The target is a NIPSNAP domain-containing protein from Gammaproteobacteria, possibly just one domain of it: MKQLRIYTLKDKNTAETYFHHHWPKHLISLPKFGIFINNVYLGTDDQASQVIAIVTLPDGCDPHALNQEYMRSEEFKADMEGFDISGIIRVEEISLETTLF

The starting binder is an antibody Fv: VH: EVQLVESGGGLVQPGGSLRLSCAASGFEFIFAHIHWVRQSPGKGLEWVARIEVFEEKTRYADSVKGRFTISADTSKNTAYLQMNSLRAEDTAIYYCSRFVVGPDGNDSYWGQGTLVTVSS VL: DIQMTQSPILLSASVGDRVTITCRASQDIDDELAWYQQRTNGSPRLLIYSADNLASGVPSRFSGSRSGTDFTLTISSLQPEDEADYYCQQEYSEVYTFGAGTKVEIK

A model of the two together, with the target as the first chain:
């Protein structure tokens, strides 16, 4: 099933750092948890402090429990080395039913 | 909704021990910095300790260093304050709090507090 | 530790009065100062951050300013619900410190 994830960072510079330097590492670590990455976006204008991802989760999983497992993992910890983690203010997870195209 | 709920306060004799809990909900606990702040009856606020949950990094006020230990359990979204060798001057209401720096400005979240009384 | 010297300790004023509370830092803390309100039997509430920025949901009658190491909280027109204790707090160092507090009473 697909999920929209919205990461709100403390400011624009933190969002750019997360998107450009840390999210590429997630492209390797997330698949180890069965999470496929459809796309990742950096917000603009009023959303310049946000990073937005569309992912595909394993069928039958508990999405919140899987995400918590990932965020506690050594893989995620390694991805976030050198990043001030308190700069991630909020993570929103929105389940998506289908696409128009 | 962000919530912080303190528990574990009570009456304890000098030299005794007590563990406070701070149950958190409504935010990503693992990314947070959690603080303990105390307020003595008729006195102001005094910062006690901080934990950076993800980094597992701690800091303490000089008045409690060596006697108090802050910790966190990410599986329970709960922070703790282990208080040992308690003294009369540790009598206070103990708050847990989260300070947030965000794109829409800063904010702070506080629990209701839990009373600790150190008396013979 | 950075000491925060807050004055006055007690302030008694009438509804509609302009009220000023000051806080002096023992060293330069840039603009890294917050103001908190605490009503009787309540938890602290953030009013001002970064010396002069109003926190979310705080009435516009509250304002903050900085001159060097001197910081000021102003209530432009005191309201009955503003009866409370007020604290400054520095966030410049790893060891946070609060001022001793100012009690604001309504005459």
């Amino acid at each position: 099933m697909k999920q929209l994830r919205i990461y709100t960072l403390k400011d624009k510079n933190t969002a750019e750092t997360y998107f450009h330097h840390h999210w590429p590492k997630h492209l390797i670590s997330l698949p180890k948890f069965g999470i496929f990455i459809n796309n990742v976006y950096l917000g603009t204008d009023d959303q310049a402090s946000q990073v937005i991802a569309i992912v595909t989760l394993p069928d039958g999983c508990d999405p919140h429990a899987l995400n918590q497992e990932y965020m506690r993992s050594e893989e995620f910890k390694a991805d976030m080395e050198g990043f001030d983690i308190s700069g991630i203010i909020r993570v929103e997870e929105i389940s998506l039913e289908t696409t128009l195209f | 909704e962000v919530q912080l709920v303190e528990s574990g306060g009570g009456l304890v004799q000098p030299g005794g021990s007590l563990r406070l809990s701070c149950a958190a909900s409504g935010f990503e606990f693992i990314f947070a910095h959690i603080h303990w702040v105390r307020q003595s009856p008729g006195k102001g606020l005094e910062w006690v300790a901080r934990i950076e949950v993800f980094e597992e990094k701690t800091r303490y006020a000089d008045s409690v260093k060596g006697r108090f230990t802050i910790s966190a359990d990410t599986s329970k979204n709960t922070a703790y304050l282990q208080m040992n060798s308690l003294r009369a001057e540790d009598t206070a209401i103990y708050y847990c709090s989260r300070f947030v720096v965000g794109p829409d400005g800063n904010d702070s979240y506080w629990g209701q507090g839990t009373l600790v009384t150190v008396s013979s | 530790d950075i000491q925060m010297t807050q004055s006055p300790i007690l302030l008694s004023a009438s509804v509609g009065d302009r009220v000023t509370i000051t806080c002096r830092a023992s060293q330069d803390i840039d603009d890294e100062l917050a103001w908190y309100q605490q009503r009787t039997n309540g938890s602290p509430r953030l009013l001002i951050y970064s010396a002069d920025n109003l926190a979310s949901g705080v009435p516009s009658r509250f304002s903050g300013s900085r001159s060097g190491t001197d910081f000021t909280l102003t209530i432009s027109s005191l309201q009955p619900e503003d009866e409370a204790d007020y604290y400054c707090q520095q966030e410049y160092s790893e060891v946070y410190t609060f001022g001793a507090g100012t009690k604001v009473e309504i005459k």

Numbering runs sequentially along each chain. Binder residues carry HC or LC for heavy or light chain, and bare residue names belong to the target. All structures and binding outcomes here are computed predictions, and none has been measured.

The site combines a hydrophobic, mostly helical patch (M71, F76, M80, I85, I88) with the strand residues T8, I89 and V91 and the loop residue K10. CDR-H1 and CDR-H2 cover the patch, while CDR-H3 reaches toward I89 and K10. The starting design is our first lead.

We begin in CDR-H3 with HC V101Q+D107F. HC V101 grazes K10 and I89, and HC D107 makes no lasting contact. Set against the current lead, the mutant has superior predicted binding and takes its place. The glutamine grazes the same residues and the phenylalanine stays off the target, so the contacts neither explain the gain nor say which mutation provides it.

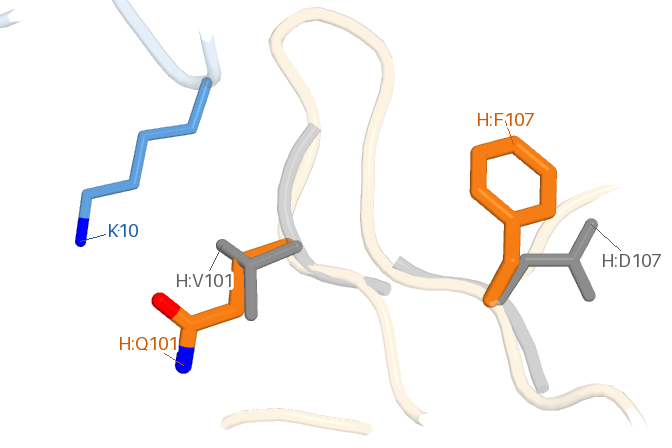
HC V101Q+D107F near K10, with old side chains in gray, new ones in orange and target residues in blue. Only one of the repeated predictions is pictured each time, with dashes for its possible hydrogen bonds; a bond that most other predictions lack is treated as absent in the text.

Next is HC F31W+H33Q, in CDR-H1. HC F31 nestles among M71, F76, I85, I88 and V91, and HC H33 rests on S86. We expect much weaker binding than the current lead, and the mutant cannot be placed reliably on the target. Tryptophan may be too bulky for the hollow, though the glutamine could contribute.

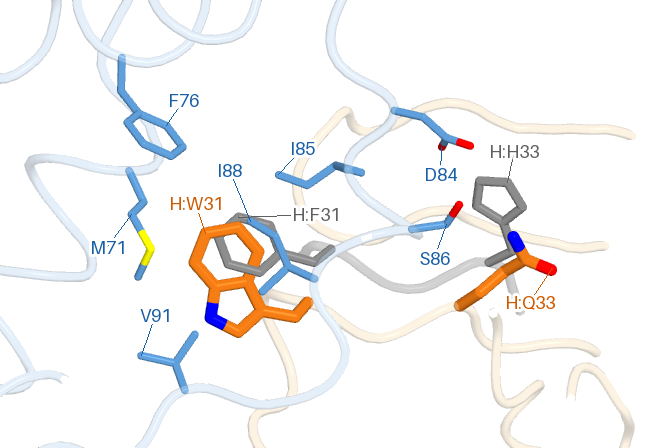
HC F31W+H33Q with M71, F76, I85, S86 and I88.

In HC E28Q+F54D, the original CDR-H1 glutamate hydrogen-bonds to Q68 and lies against V91, near the like-charged E93. The CDR-H2 phenylalanine covers F76, K77 and I85. Modelled binding is far looser, with no dependable pose. Putting a carboxylate on a hydrophobic surface is the likelier culprit, but the mutations are not separated.

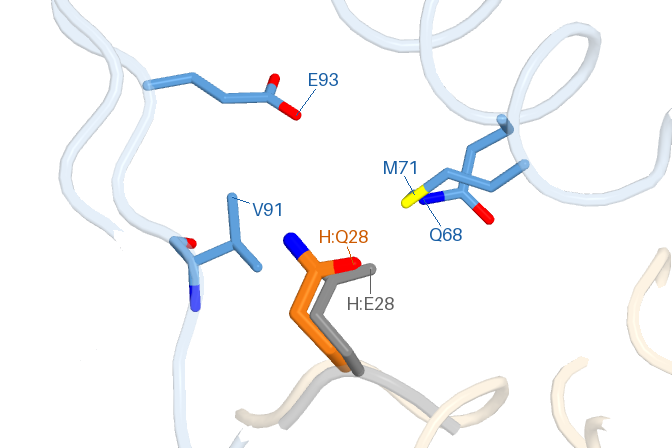
HC E28Q near Q68, V91 and E93, with the mutant laid onto the earlier pose.

HC F54Y+V100T alters that same ring over F76, K77 and I85, along with the CDR-H3 valine that leans on I89. Against the current lead, predicted binding is greatly inferior and the placement is uncertain. Each mutation brings a hydroxyl to a nonpolar contact, where shedding water may go uncompensated.

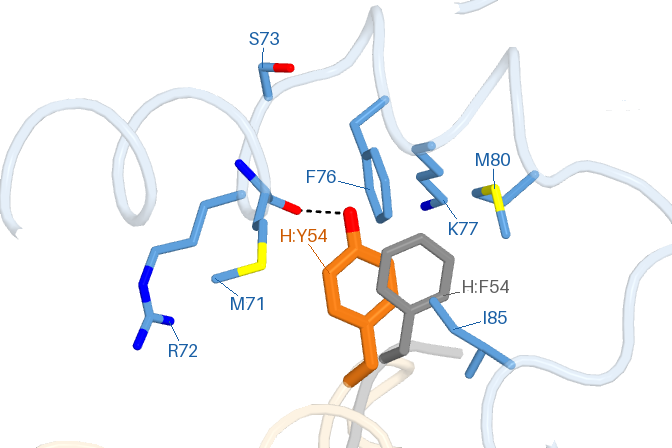
HC F54Y with F76, K77, M80 and I85.

HC S108N changes a CDR-H3 serine that does not engage the target. This mutant is expected to bind more weakly than the current lead. The asparagine makes no contact either, so any effect is presumably indirect, perhaps through the shape of the loop.

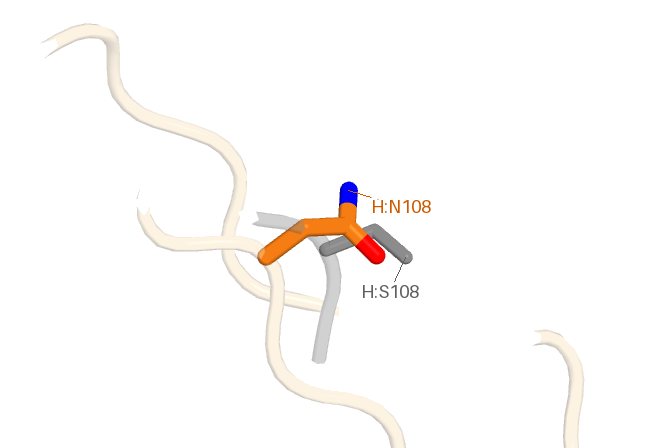
HC S108N, with no target residue close enough to draw.

HC V100I+Q101D replaces the valine on I89 and the glutamine that brushes K10 and I89. Binding is computed to be much looser, and no convincing pose emerges. An aspartate near K10 looks attractive on paper, but either its charge or the isoleucine's extra bulk may fit poorly beside I89.

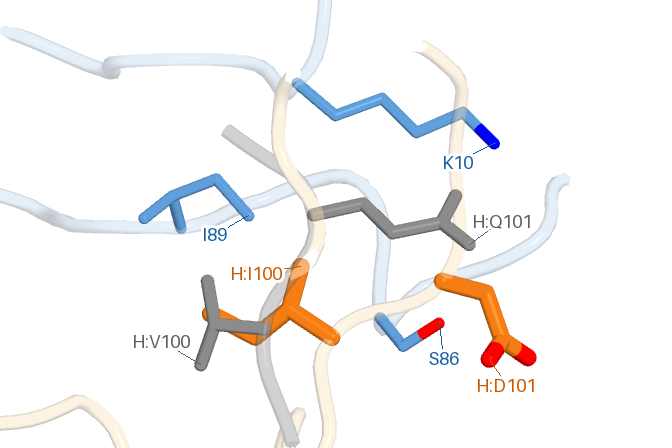
HC V100I+Q101D near K10 and I89, with the mutant laid onto the earlier pose.

HC F31G removes the ring that sits among M71, F76, I85, I88 and V91. Compared with the current lead, its predicted binding is inferior. The glycine only skims I85 and S86, although HC I30 picks up M71. As this mutation stands alone, it is good evidence that filling the hollow matters.

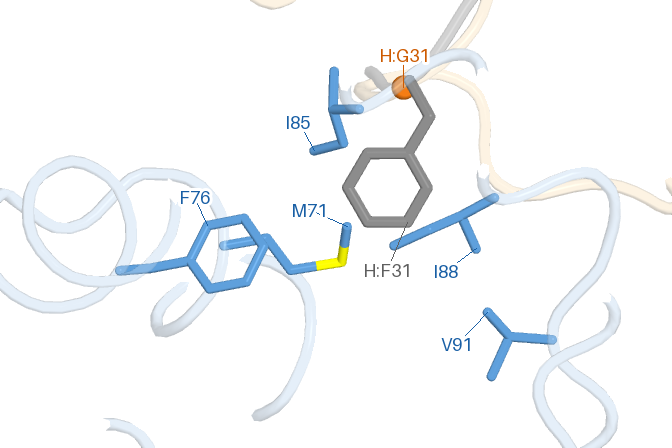
HC F31G with M71, F76, I85, I88 and V91.

HC E55I+G102K changes a CDR-H2 glutamate close to the like-charged D84 and a CDR-H3 glycine just within reach of K10. We expect far weaker binding, and the model finds no trustworthy placement. Any relief near D84 may be outweighed by putting lysine beside K10, or by losing the glycine's backbone freedom.

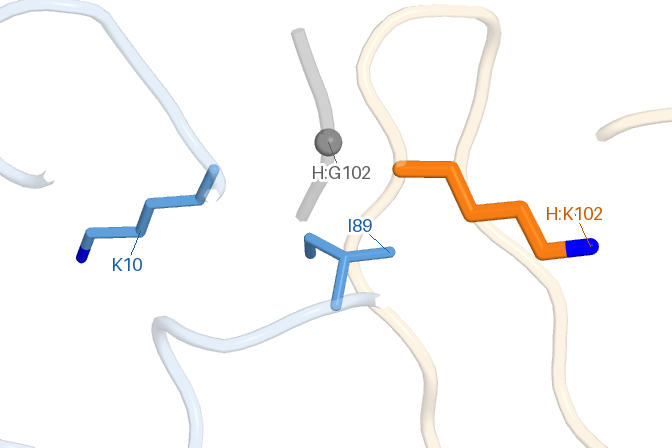
HC G102K near K10 and I89.

HC H33N replaces the histidine resting on S86. Modelled binding is tighter, and this mutant becomes the current lead. The asparagine touches S86 only lightly, and HC E55 no longer sits close to D84. The smaller side chain may let the loops settle in a way that eases that repulsion.

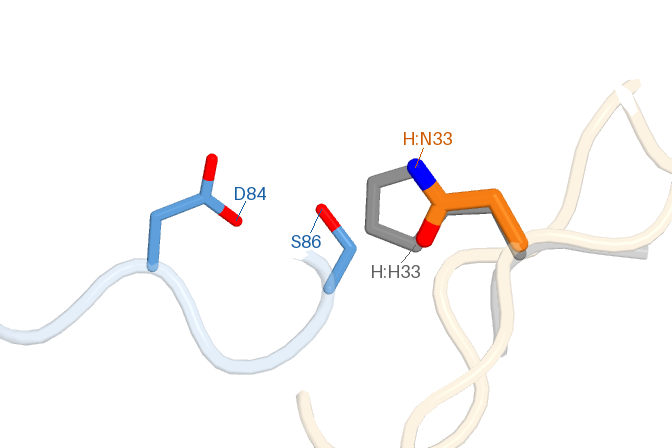
HC H33N with D84 and S86.

HC P103H changes the CDR-H3 proline that fits against T8, K10 and S49. Set beside the current lead, the mutant has inferior predicted binding. The histidine keeps K10 and gains I89 but leaves T8 and S49, while HC T74 forms a hydrogen bond to R72. The proline's compact, rigid ring probably suits this corner better.

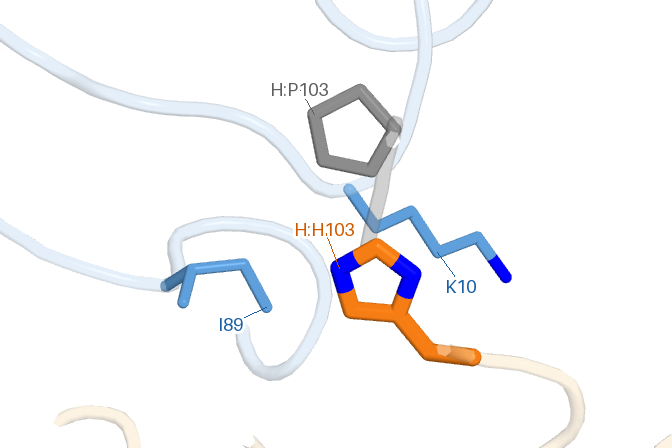
HC P103H with K10 and I89, the old binder laid onto the new pose.

HC F31Y+P103A alters both the ring in the hydrophobic hollow and the proline against T8, K10 and S49. Binding is expected to be much weaker. The tyrosine retains M71, I85, I88 and V91 but loses F76, the alanine falls out of contact, and HC I30 leaves R72. Both ends of the interface seem to suffer, so neither mutation takes the blame alone.

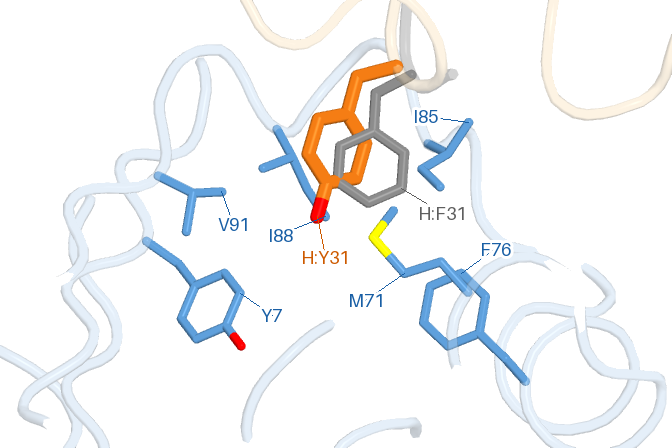
HC F31Y with M71, F76, I85, I88 and V91.

HC Q101K swaps the glutamine at the edge of K10 and I89. Computed binding is looser than the current lead's. The lysine grazes only K10. HC E28 gains hydrogen bonds to the backbone of I89 and V91, and HC T74 gains one to R72, but HC F31 loses V91 and HC P103 loses K10 and S49. Repulsion from K10 may shift the binder, at a cost the new bonds do not cover.

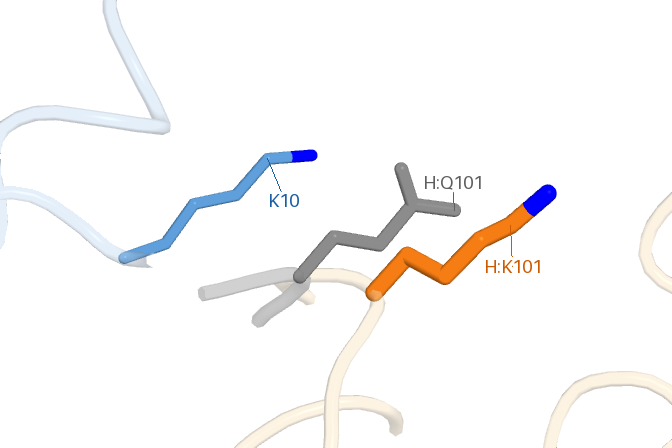
HC Q101K near K10, the old binder laid onto the new pose.

HC R98S+V100L changes a CDR-H3 arginine that brushes I89 and the valine that leans on it. Relative to the current lead, predicted binding is greatly inferior. Neither new residue holds on to the target. HC E28 gains R90 and HC Q101 presses closer to K10, but HC F31 loses V91 and HC P103 loses S49, which suggests that the loops have shifted.

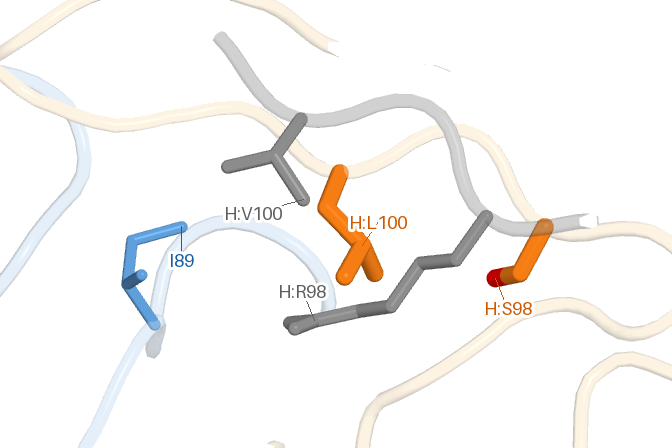
HC R98S+V100L near I89.

HC I30K+N33H replaces the CDR-H1 isoleucine lying along R72 and puts histidine back where asparagine skims S86. We expect much weaker binding. The lysine lies on M71 instead, perhaps avoiding the positive R72, and HC F31 loses V91. With the histidine on S86, HC E55 again approaches D84, supporting our reading of HC H33N.

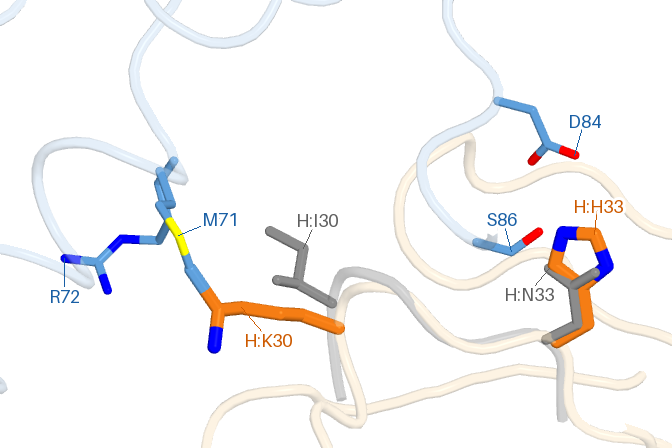
HC I30K+N33H with M71, R72, D84 and S86.

HC R98M+G102R alters residues that lightly touch I89 and K10, respectively. Modelled binding is far looser. The methionine is out of contact and the new arginine lies on I89. Once more HC E28 gains R90, HC Q101 closes on K10 and HC F31 loses V91. Positive charge near K10 may be unwelcome, though the similar shift in HC R98S+V100L also implicates HC position 98.

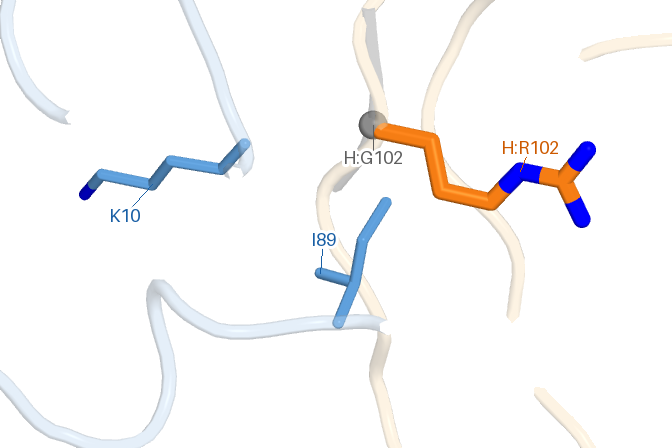
HC G102R with K10 and I89.

HC N33W+F54L changes the asparagine beside S86 and the ring spanning F76, K77, M80 and I85. Measured against nothing but the current lead's model, predicted binding is greatly inferior. The tryptophan rests on S86, and the leucine keeps F76, K77 and I85 but misses M80. Crowding at S86 and poorer coverage of the patch are both plausible causes.

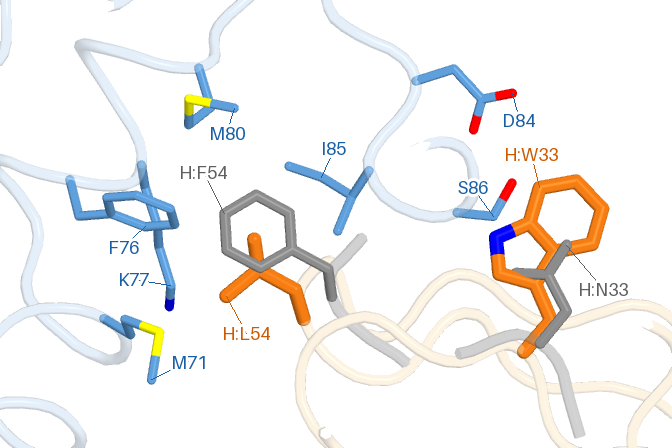
HC N33W+F54L with F76, K77, M80, I85 and S86.

HC R98W+N106D replaces the arginine brushing I89 and a CDR-H3 asparagine that stays off the target. The mutant is expected to bind more strongly and becomes the current lead. The tryptophan still only brushes I89 and the aspartate makes no contact, so the interface offers no direct explanation. A large side chain at HC position 98 may support the loop, or the more negative charge may suit nearby K10, but neither mutation is tested alone.

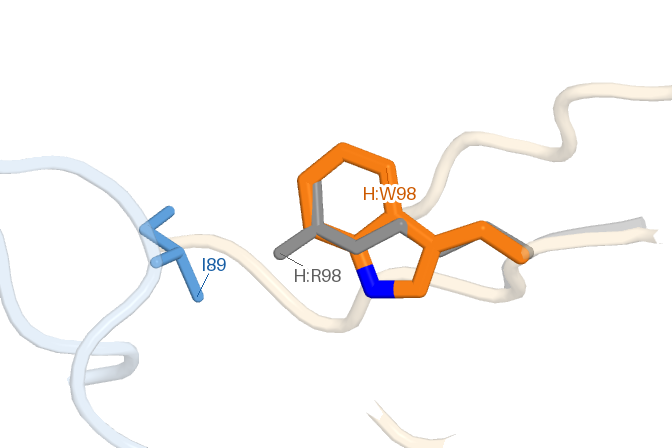
HC R98W near I89.

HC V53I+LC Y92G changes residues in CDR-H2 and CDR-L3, neither of which engages the target. Computed binding is on par with the current lead, which we keep. Both replacements also stay out of contact, consistent with the lack of effect.

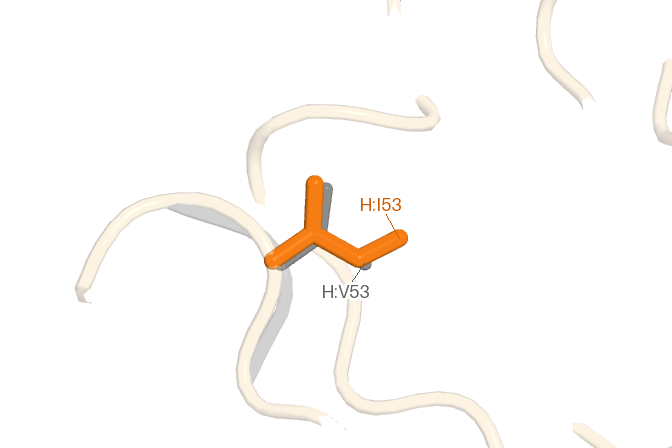
HC V53I, with no target residue close enough to draw.

The best design therefore carries HC H33N+R98W+V101Q+N106D+D107F. It is predicted to bind far better than the starting design, with moderate confidence in the modelled interface.

Its sequence is: VH: EVQLVESGGGLVQPGGSLRLSCAASGFEFIFANIHWVRQSPGKGLEWVARIEVFEEKTRYADSVKGRFTISADTSKNTAYLQMNSLRAEDTAIYYCSWFVQGPDGDFSYWGQGTLVTVSS VL: DIQMTQSPILLSASVGDRVTITCRASQDIDDELAWYQQRTNGSPRLLIYSADNLASGVPSRFSGSRSGTDFTLTISSLQPEDEADYYCQQEYSEVYTFGAGTKVEIK

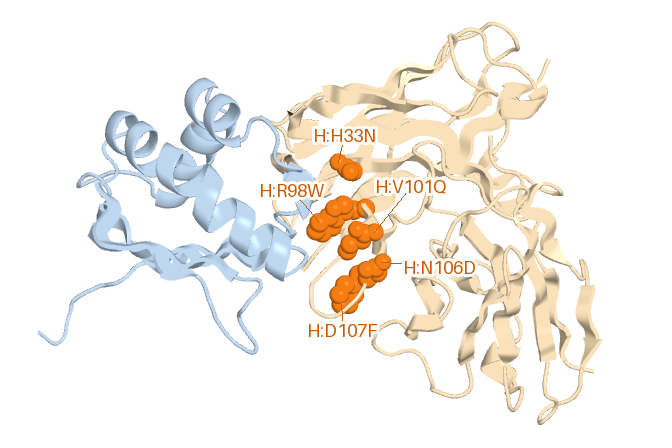
The final complex, with the target in pale blue, the binder in pale orange and side chains that differ from the start as orange spheres.

For this target, the predictions favor keeping a hydrophobic heavy-chain core and tuning its edges. HC F31 fills the hollow formed by M71, F76, I85, I88 and V91, and HC F54 covers F76, K77, M80 and I85. Phenylalanine is favored at both, while HC V100 offers a small nonpolar side chain to I89 and HC P103 a compact ring to T8, K10 and S49. HC I30 lies along R72, and HC E28 hydrogen-bonds to Q68. Among these, only HC positions 31 and 103 are probed singly, so the other preferences are less certain.

At the edges, the predictions favor a small polar residue at HC position 33, beside S86, and neutral glutamine over charged residues at HC position 101. The retained CDR-H3 mutations are supported only as pairs and seem to act indirectly. They argue against adding positive charge near K10 or R72, holding an acid close to D84, putting polar groups on the hydrophobic contacts, or giving up that packing for peripheral hydrogen bonds.